User: The target is an RNase H domain-containing protein from Trichinellida.

Target sequence: MLRQIDARVKQHDPVRGRWDVTGETGKVWVDASGIAIGVAVKIGGSIVEDATWLRSDDARHINMAELDAVIRGLNLALAWGLEDLEILTDSATVHRWVSDGVSGKARLSTEAAGEMLIRRRISTVQSLVEEYSLQVVVSLVKSAENKADILTRVPQEWL

Starting minibinder: QKPTFDYDNFPFTEMELMENFDAFDRWAKKNEDKLSVEEILELLAEFERRRAEAIEKYERELQ

The predicted pose of the binder on its target:
């Protein structure tokens, strides 16, 4: 069984228009493994959506996959109409890069090619935050406490 | 004021510094019970400085 490149696997697909999220703070756990990206969205004490995407790239670029998880998490939160967000990651590099990016306090590092791909992803985050006037805080959590972790563990029969 | 990490025993080889940031994330996750968030972020800044130096050295040697 081969992994689906570009496939989007979604555990839940709730009716988003049913929730009044005015004034709510959303928590968005994000994670990546060698094979998958996972996102979990919590509003008002409940996980309202979780999702898994199989990766189409190789496993070597895990911190870029974790940035992609942030972007997918922001898009899910926007679809729920959230404007106040806490992004929870177990990656120190993602925590620093996204925190600096949304605060506007520090320039990201060099123009090297790998750094350029990171900068593009951070620019995407910045654009989403600016366009939708989001209030984003990023928190570093331990791997064992990341609610998105299980979503990156694709069952063996999918492989 | 108080030292947060012993940079004389920096735990990454020159090759690991140049590869990508995944080496740092793997190390930080392995050691997350031993270090504060602030200590991890200070070490990341040093990783970035040493990575920049290693890349510059490598580029000089290709000329």
């Amino acid at each position: 069984m081969l992994r689906q490149i570009d496939a989007r696997v979604k555990q839940h697909d709730p009716v988003r228009g049913r929730w009044d999220v005015t004034g709510e703070t959303g928590k968005v756990w994000v994670d990546a493994s060698g094979i998958a990206i996972g996102v979990a969205v919590k509003i008002g004490g409940s996980i309202v959506e979780d999702a898994t995407w199989l990766r189409s790239d190789d496993a070597r670029h895990i911190n870029m996959a974790e940035l992609d998880a942030v972007i997918r998490g922001l898009n899910l939160a926007l679809a729920w109409g959230l404007e106040d967000l806490e992004i929870l990651t177990d990656s120190a590099t993602v925590h620093r890069w996204v925190s600096d990016g949304v605060s506007g306090k520090a320039r990201l590092s060099t123009e090297a090619a790998g750094e350029m791909l990171i900068r593009r992803r951070i620019s995407t985050v910045q654009s989403l935050v600016e366009e939708y006037s989001l209030q984003v805080v990023v928190s570093l959590v331990k791997s064992a406490e990341n609610k998105a972790d299980i979503l990156t563990r694709v069952p063996q029969e999918w492989l | 004021q108080k030292p947060t990490f012993d940079y004389d025993n920096f735990p990454f080889t020159e090759m690991e510094l140049m590869e990508n940031f995944d080496a740092f994330d793997r190390w930080a996750k392995k050691n997350e019970d031993k270090l504060s968030v602030e200590e991890i972020l200070e070490l990341l800044a040093e990783f970035e400085r040493r990575r920049a130096e290693a890349i510059e050295k490598y580029e000089r040697e290709l000329q």

Reply: All structures and binding outcomes here are computational estimates, not measurements.

User: Is the binder's D25I variant a weaker or stronger partner for the target?

Reply: Far weaker, the prediction says. D25, in binder helix 1, hydrogen-bonds to target S91 and T93, including the T93 backbone. Isoleucine's side chain cannot form these bonds, which may explain why no reliable pose emerges.

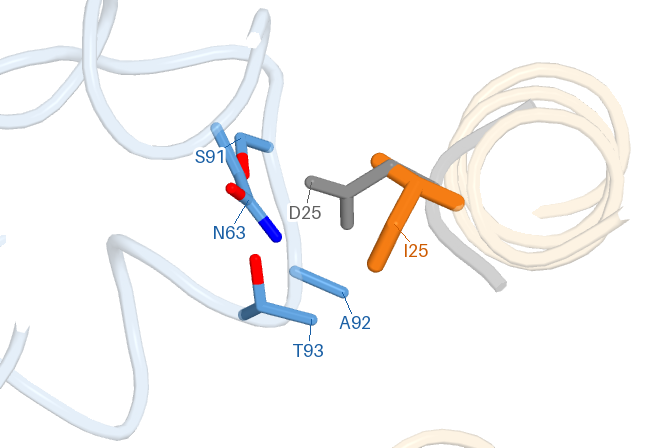
D25I overlaid on the baseline pose, with the old side chain gray, the new one orange, and target N63, S91, A92 and T93 blue. Dashes in these pictures mark polar contacts in a single prediction; the text counts only contacts that most of the models share.

User: Does N31H represent an improvement in binding?

Reply: No; predicted binding is neither better nor worse. Neither asparagine nor histidine keeps a contact with the target here, and the baseline retains N31.

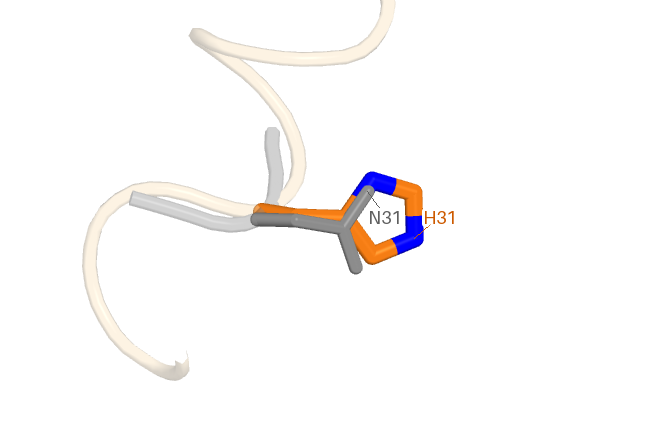
N31H, with no target residue near enough to draw.

User: Does E48M compromise binding relative to the baseline?

Reply: Yes, severely, in the model. E48 in binder helix 2 forms a salt bridge with target R96. With methionine the binder cannot be placed confidently, probably because it has lost that complementary charge.

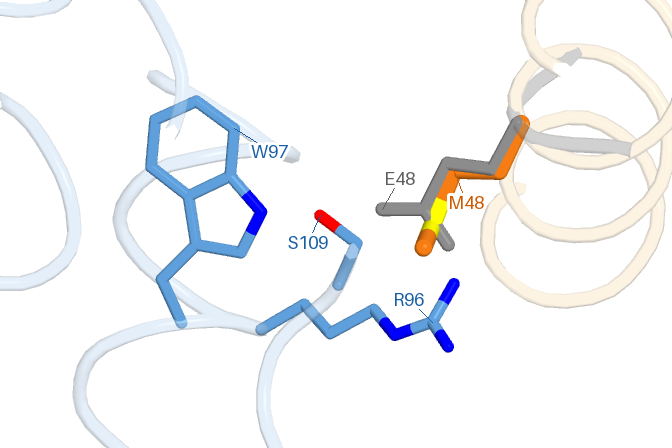
E48M overlaid on the baseline pose, beside target R96, W97 and S109.

User: Would K29R be worth keeping?

Reply: Not especially; computed binding barely changes. Arginine preserves the salt bridges from binder helix 1 to target E66 and D90, while its packing shifts from target D90 to S91. Either positive side chain seems to suit this acidic pair, and K29 stays.

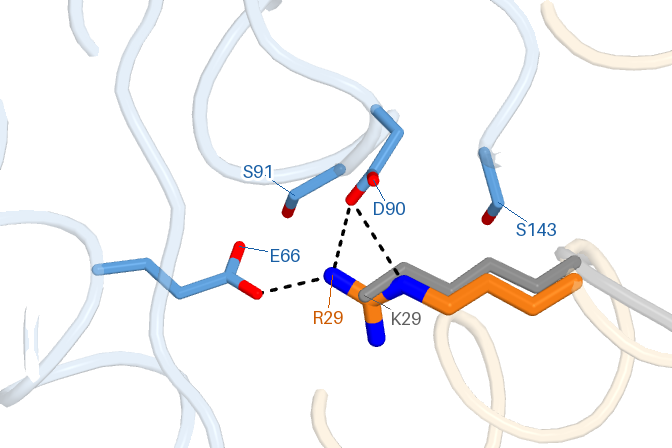
K29R with target E66, D90, S91 and S143.

User: Suppose D25W were present. Would this be a poorer binder?

Reply: Yes, a much poorer one is predicted, with no dependable pose. The bulky indole probably cannot fit where aspartate bonds to target S91 and T93.

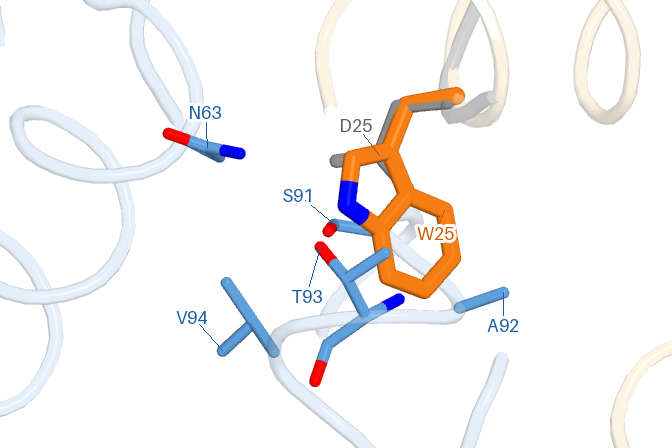
D25W overlaid on the baseline pose, near target N63, S91, T93 and V94.

User: Does F24W make a weaker or stronger partner?

Reply: Weaker, by prediction. F24 in binder helix 1 only grazes target A92 and T93. Tryptophan rests against T93, but binder D25 trades its bonds to target S91 and the T93 backbone for one to N63, and binder D22 loses a bond to N63. The larger ring seems to disturb its polar neighbours.

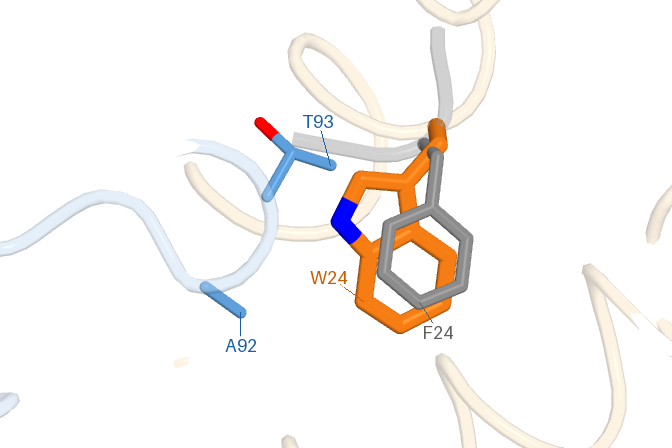
F24W with target A92 and T93.

User: Is L44F an improvement?

Reply: Yes, modelled binding improves, and this candidate becomes the baseline. Like leucine, phenylalanine in binder helix 2 lies against target A92, T93 and R96, but it may fill that surface better. Binder I40 and E48 gain packing against target L140 and R96 respectively, and binder E32 bonds to the target's A144 backbone, although binder D25 stops packing against T93.

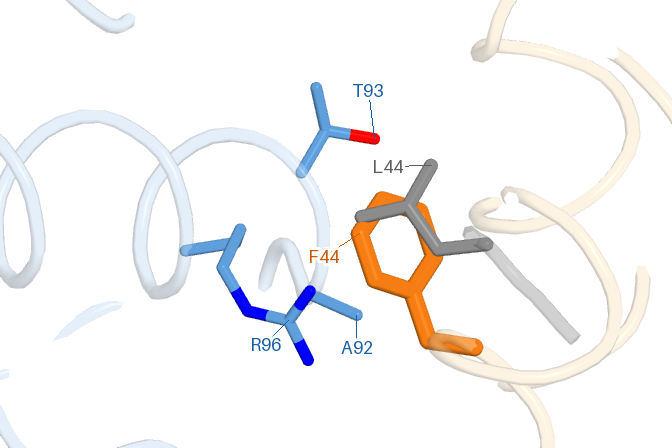
L44F with target A92, T93 and R96.

User: Does D25Y compromise binding relative to this new baseline?

Reply: Yes, the predicted loss is large, and the pose is uncertain. Although close to the target's negative E66, binder D25 bonds to target S91, T93 and the A92 and T93 backbone. Tyrosine's hydroxyl probably sits too far out to substitute.

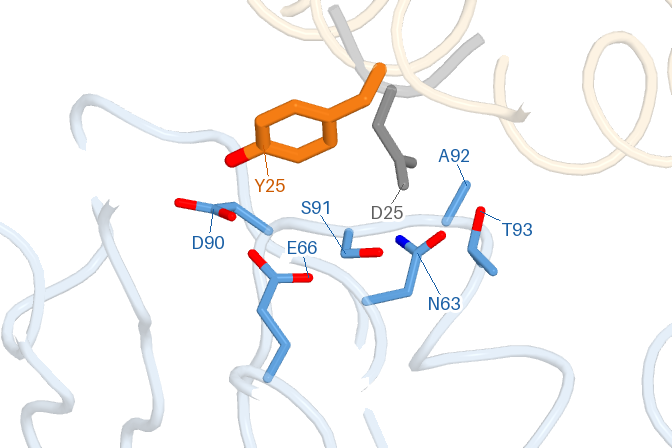
D25Y overlaid on the baseline pose, near target E66, S91, A92 and T93.

User: If D25V were adopted, would it be worth keeping?

Reply: No, expected binding falls sharply, and no convincing pose is found. Valine is compact but cannot reproduce aspartate's hydrogen bonds around target S91 and T93, suggesting that small size is not enough.

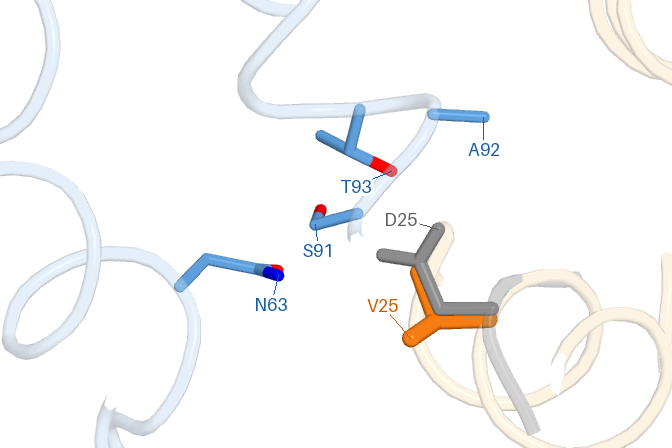
D25V overlaid on the baseline pose, near target N63, S91, A92 and T93.

User: Suppose K29R were present alongside F44. Would the binder be poorer?

Reply: No, it is predicted to be about as good as before. Arginine gives up lysine's packing against target D90 and S143 but keeps the bridges to E66 and D90, so charge seems to matter most. The baseline keeps K29.

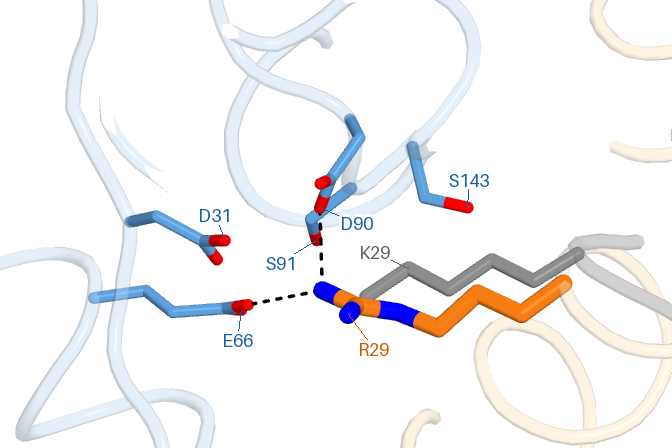
K29R with target D31, E66, D90, S91 and S143.

User: Is the F12Y candidate a weaker or stronger partner?

Reply: Much stronger, the model indicates, and it becomes the baseline. Neither ring at this binder loop position makes lasting contact with the target. Elsewhere, binder M18 gains packing against target H61, N63 and M64, binder D25 is no longer close to the like-charged target E66, and binder F24 leaves target A92. The added hydroxyl may alter how helix 1 sits, though the contacts do not show how.

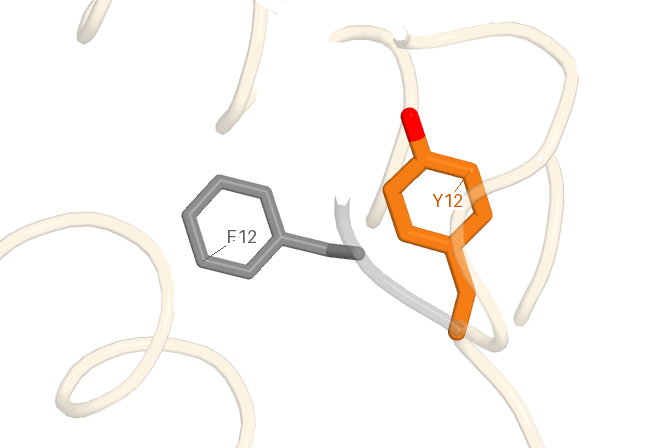
F12Y with the earlier binder overlaid on the new pose and no target residue close enough to draw.

User: Does E42A improve binding?

Reply: No; computed binding is about level, so E42 stays. This helix 2 position has no stable target contact with either side chain. Binder R51 gains a salt bridge to target E111, while binder D22 loses its bond to the target's N63 backbone.

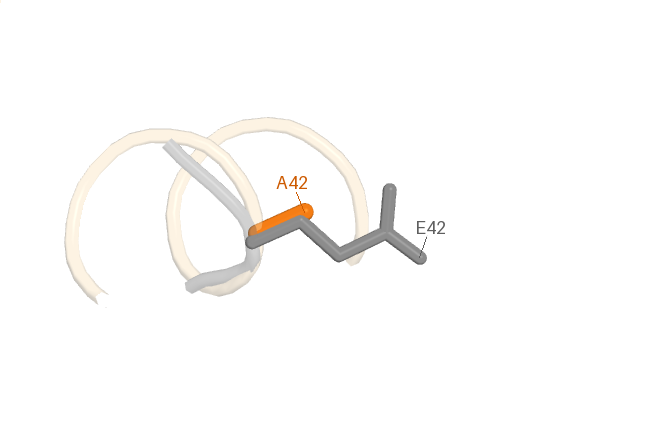
E42A, with no target residue within drawing distance.

User: Does M18L compromise binding?

Reply: No, it matches the baseline in the prediction. M18 in binder helix 1 nestles against target H61, N63, M64, W97 and I118. Leucine drops N63 and W97 and adds G114, apparently an adequate hydrophobic substitute. Binder E16 gains polar contacts with target R60 and H61, while binder D22 and D25 lose bonds to N63. M18 is retained.

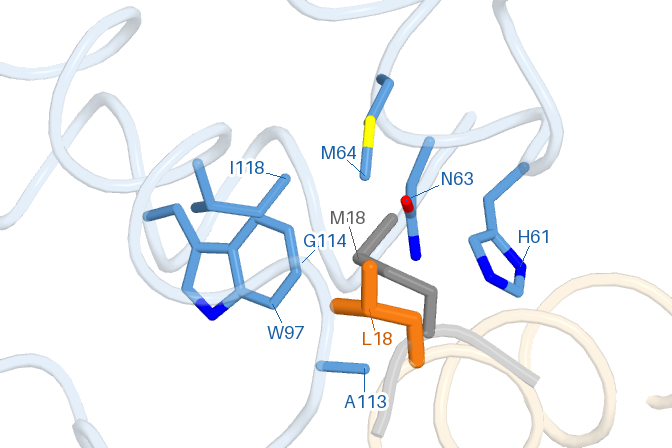
M18L with target H61, N63, M64, W97, G114 and I118.

User: Would the D25N swap be worth keeping?

Reply: No, modelled binding declines. Asparagine still bonds to target N63, S91 and T93, but loses the A92 and T93 backbone bonds and the S91 packing. Binder D22 also releases the target's N63 backbone, and binder V37 leaves target K142. A carboxylate, with both oxygens able to accept hydrogen bonds, probably suits this site better than an amide.

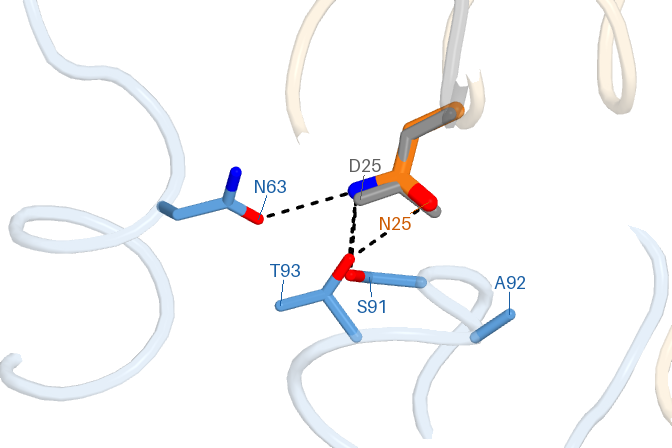
D25N with target N63, S91, A92 and T93.

User: Suppose E16R were present. Would binding suffer?

Reply: No, it is expected to stay about the same. E16, in a binder loop, just brushes target H61, and arginine finds no regular partner. Binder D22 loses its bond to the target's N63 backbone at little apparent cost. The swap is not carried forward.

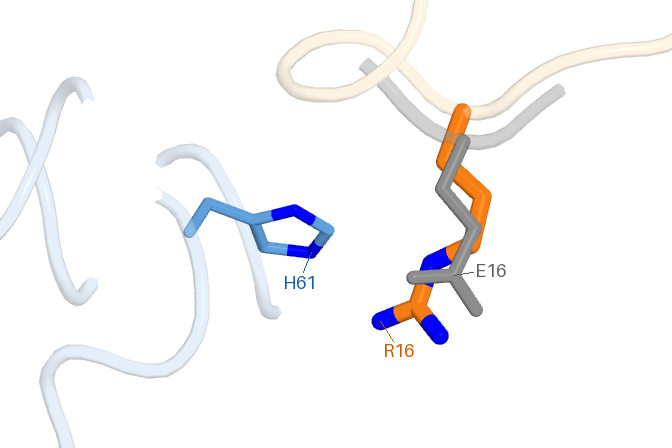
E16R with target H61.

User: Is the L35R candidate a weaker or stronger partner?

Reply: Weaker, according to the model. This binder loop residue bonds to target K142 through its own backbone, with either side chain. Farther away, binder M18 loses packing against target N63 and W97, and binder D25 loses its N63 bond and nears target E66, though binder F24 gains target A92. Leucine may help hold the binder's helices in position.

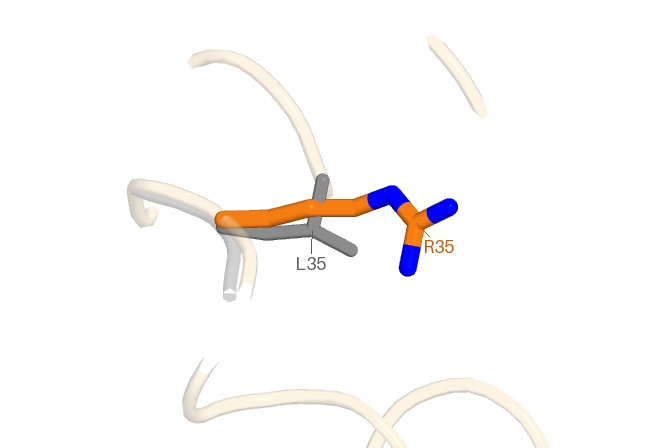
L35R, with no target residue close enough to show.

User: Does L17F represent an improvement?

Reply: No; predicted binding is essentially unchanged, and L17 stays. In binder helix 1, leucine leans on target E115, whereas phenylalanine meets target W97 and L108. Binder D22 exchanges a bond to the target's N63 backbone for one to H61. These look like even trades.

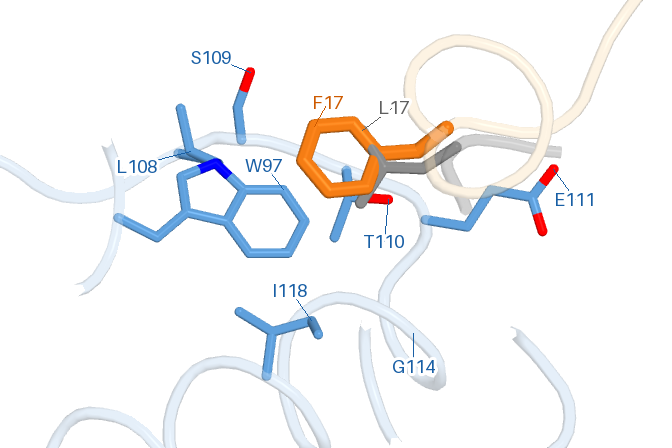
L17F with target residues including W97, L108 and I118.

User: Does E32Y compromise binding?

Reply: No, computed binding matches the baseline. E32 in binder helix 1 packs against target K142 and S143 and hydrogen-bonds along K142 to A144. Tyrosine keeps that packing and instead bonds to the target's D90 backbone, resting against D90 too, which may compensate. Binder V37 loses contact with K142. The baseline keeps E32.

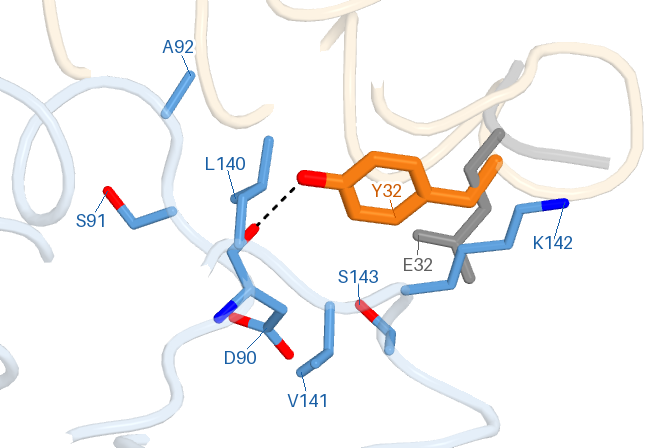
E32Y with target residues including D90, K142 and S143.

User: If E16S were adopted, would it be worth keeping?

Reply: Yes, predicted binding improves, making this the baseline. Glutamate only skims target H61, and serine makes no persistent target contact from this loop. Binder R51 gains a salt bridge to target E111, but that bridge also appears with E42A without benefit, so the contacts do not fully explain the gain.

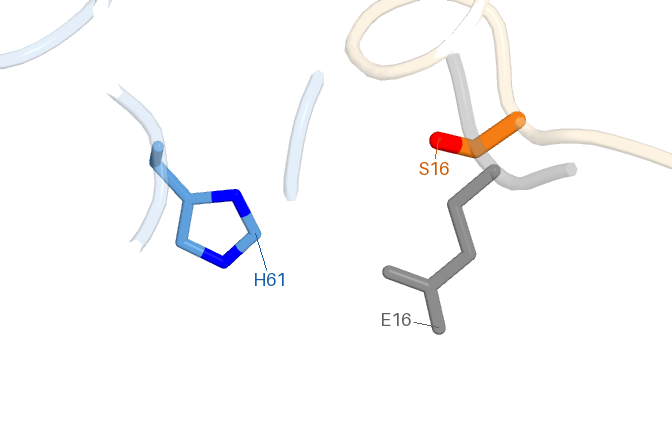
E16S with target H61.

User: Which candidate is best overall?

Reply: F12Y+E16S+L44F, which has a confidently modelled interface and is predicted to bind far better than the start.

Its sequence: QKPTFDYDNFPYTEMSLMENFDAFDRWAKKNEDKLSVEEILELFAEFERRRAEAIEKYERELQ

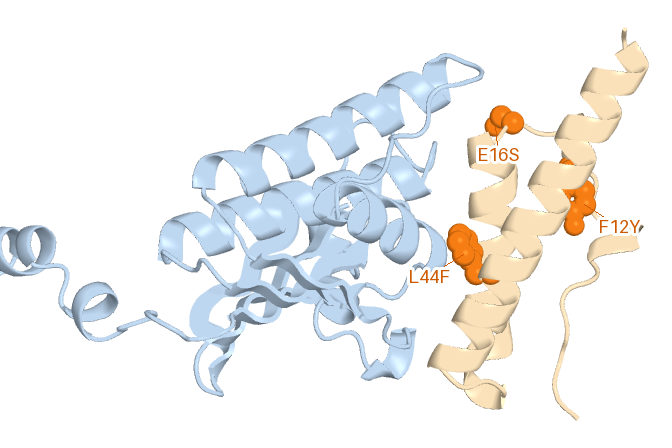
The whole complex, with the target pale blue, the binder pale orange and the F12Y+E16S+L44F side chains as orange spheres.

User: What does this target want from a binder?

Reply: The predictions favor precise polar anchors. Binder position 25 calls for aspartate, bonding to target S91, T93 and the A92 and T93 backbone. Binder position 48 favors glutamate opposite target R96, and position 29 takes lysine or arginine opposite target E66 and D90. Binder D22 adds a bond to target N63, while position 32 accepts glutamate or tyrosine beside target K142 and S143.

Around those anchors, they favor hydrophobic packing: phenylalanine at binder 44 against target A92, T93 and R96, and methionine or leucine at binder 18 against target H61, M64 and I118. Binder F21 covers target T93 and W97, and binder V37, I40 and L41 meet target L140, though no swap tests these. In the binder's loop, Y12 and S16 are favored, apparently for indirect reasons.

The predictions argue against hydrophobic or aromatic residues at binder 25, where even asparagine falls short, and against methionine at 48, tryptophan at 24 and arginine at 35.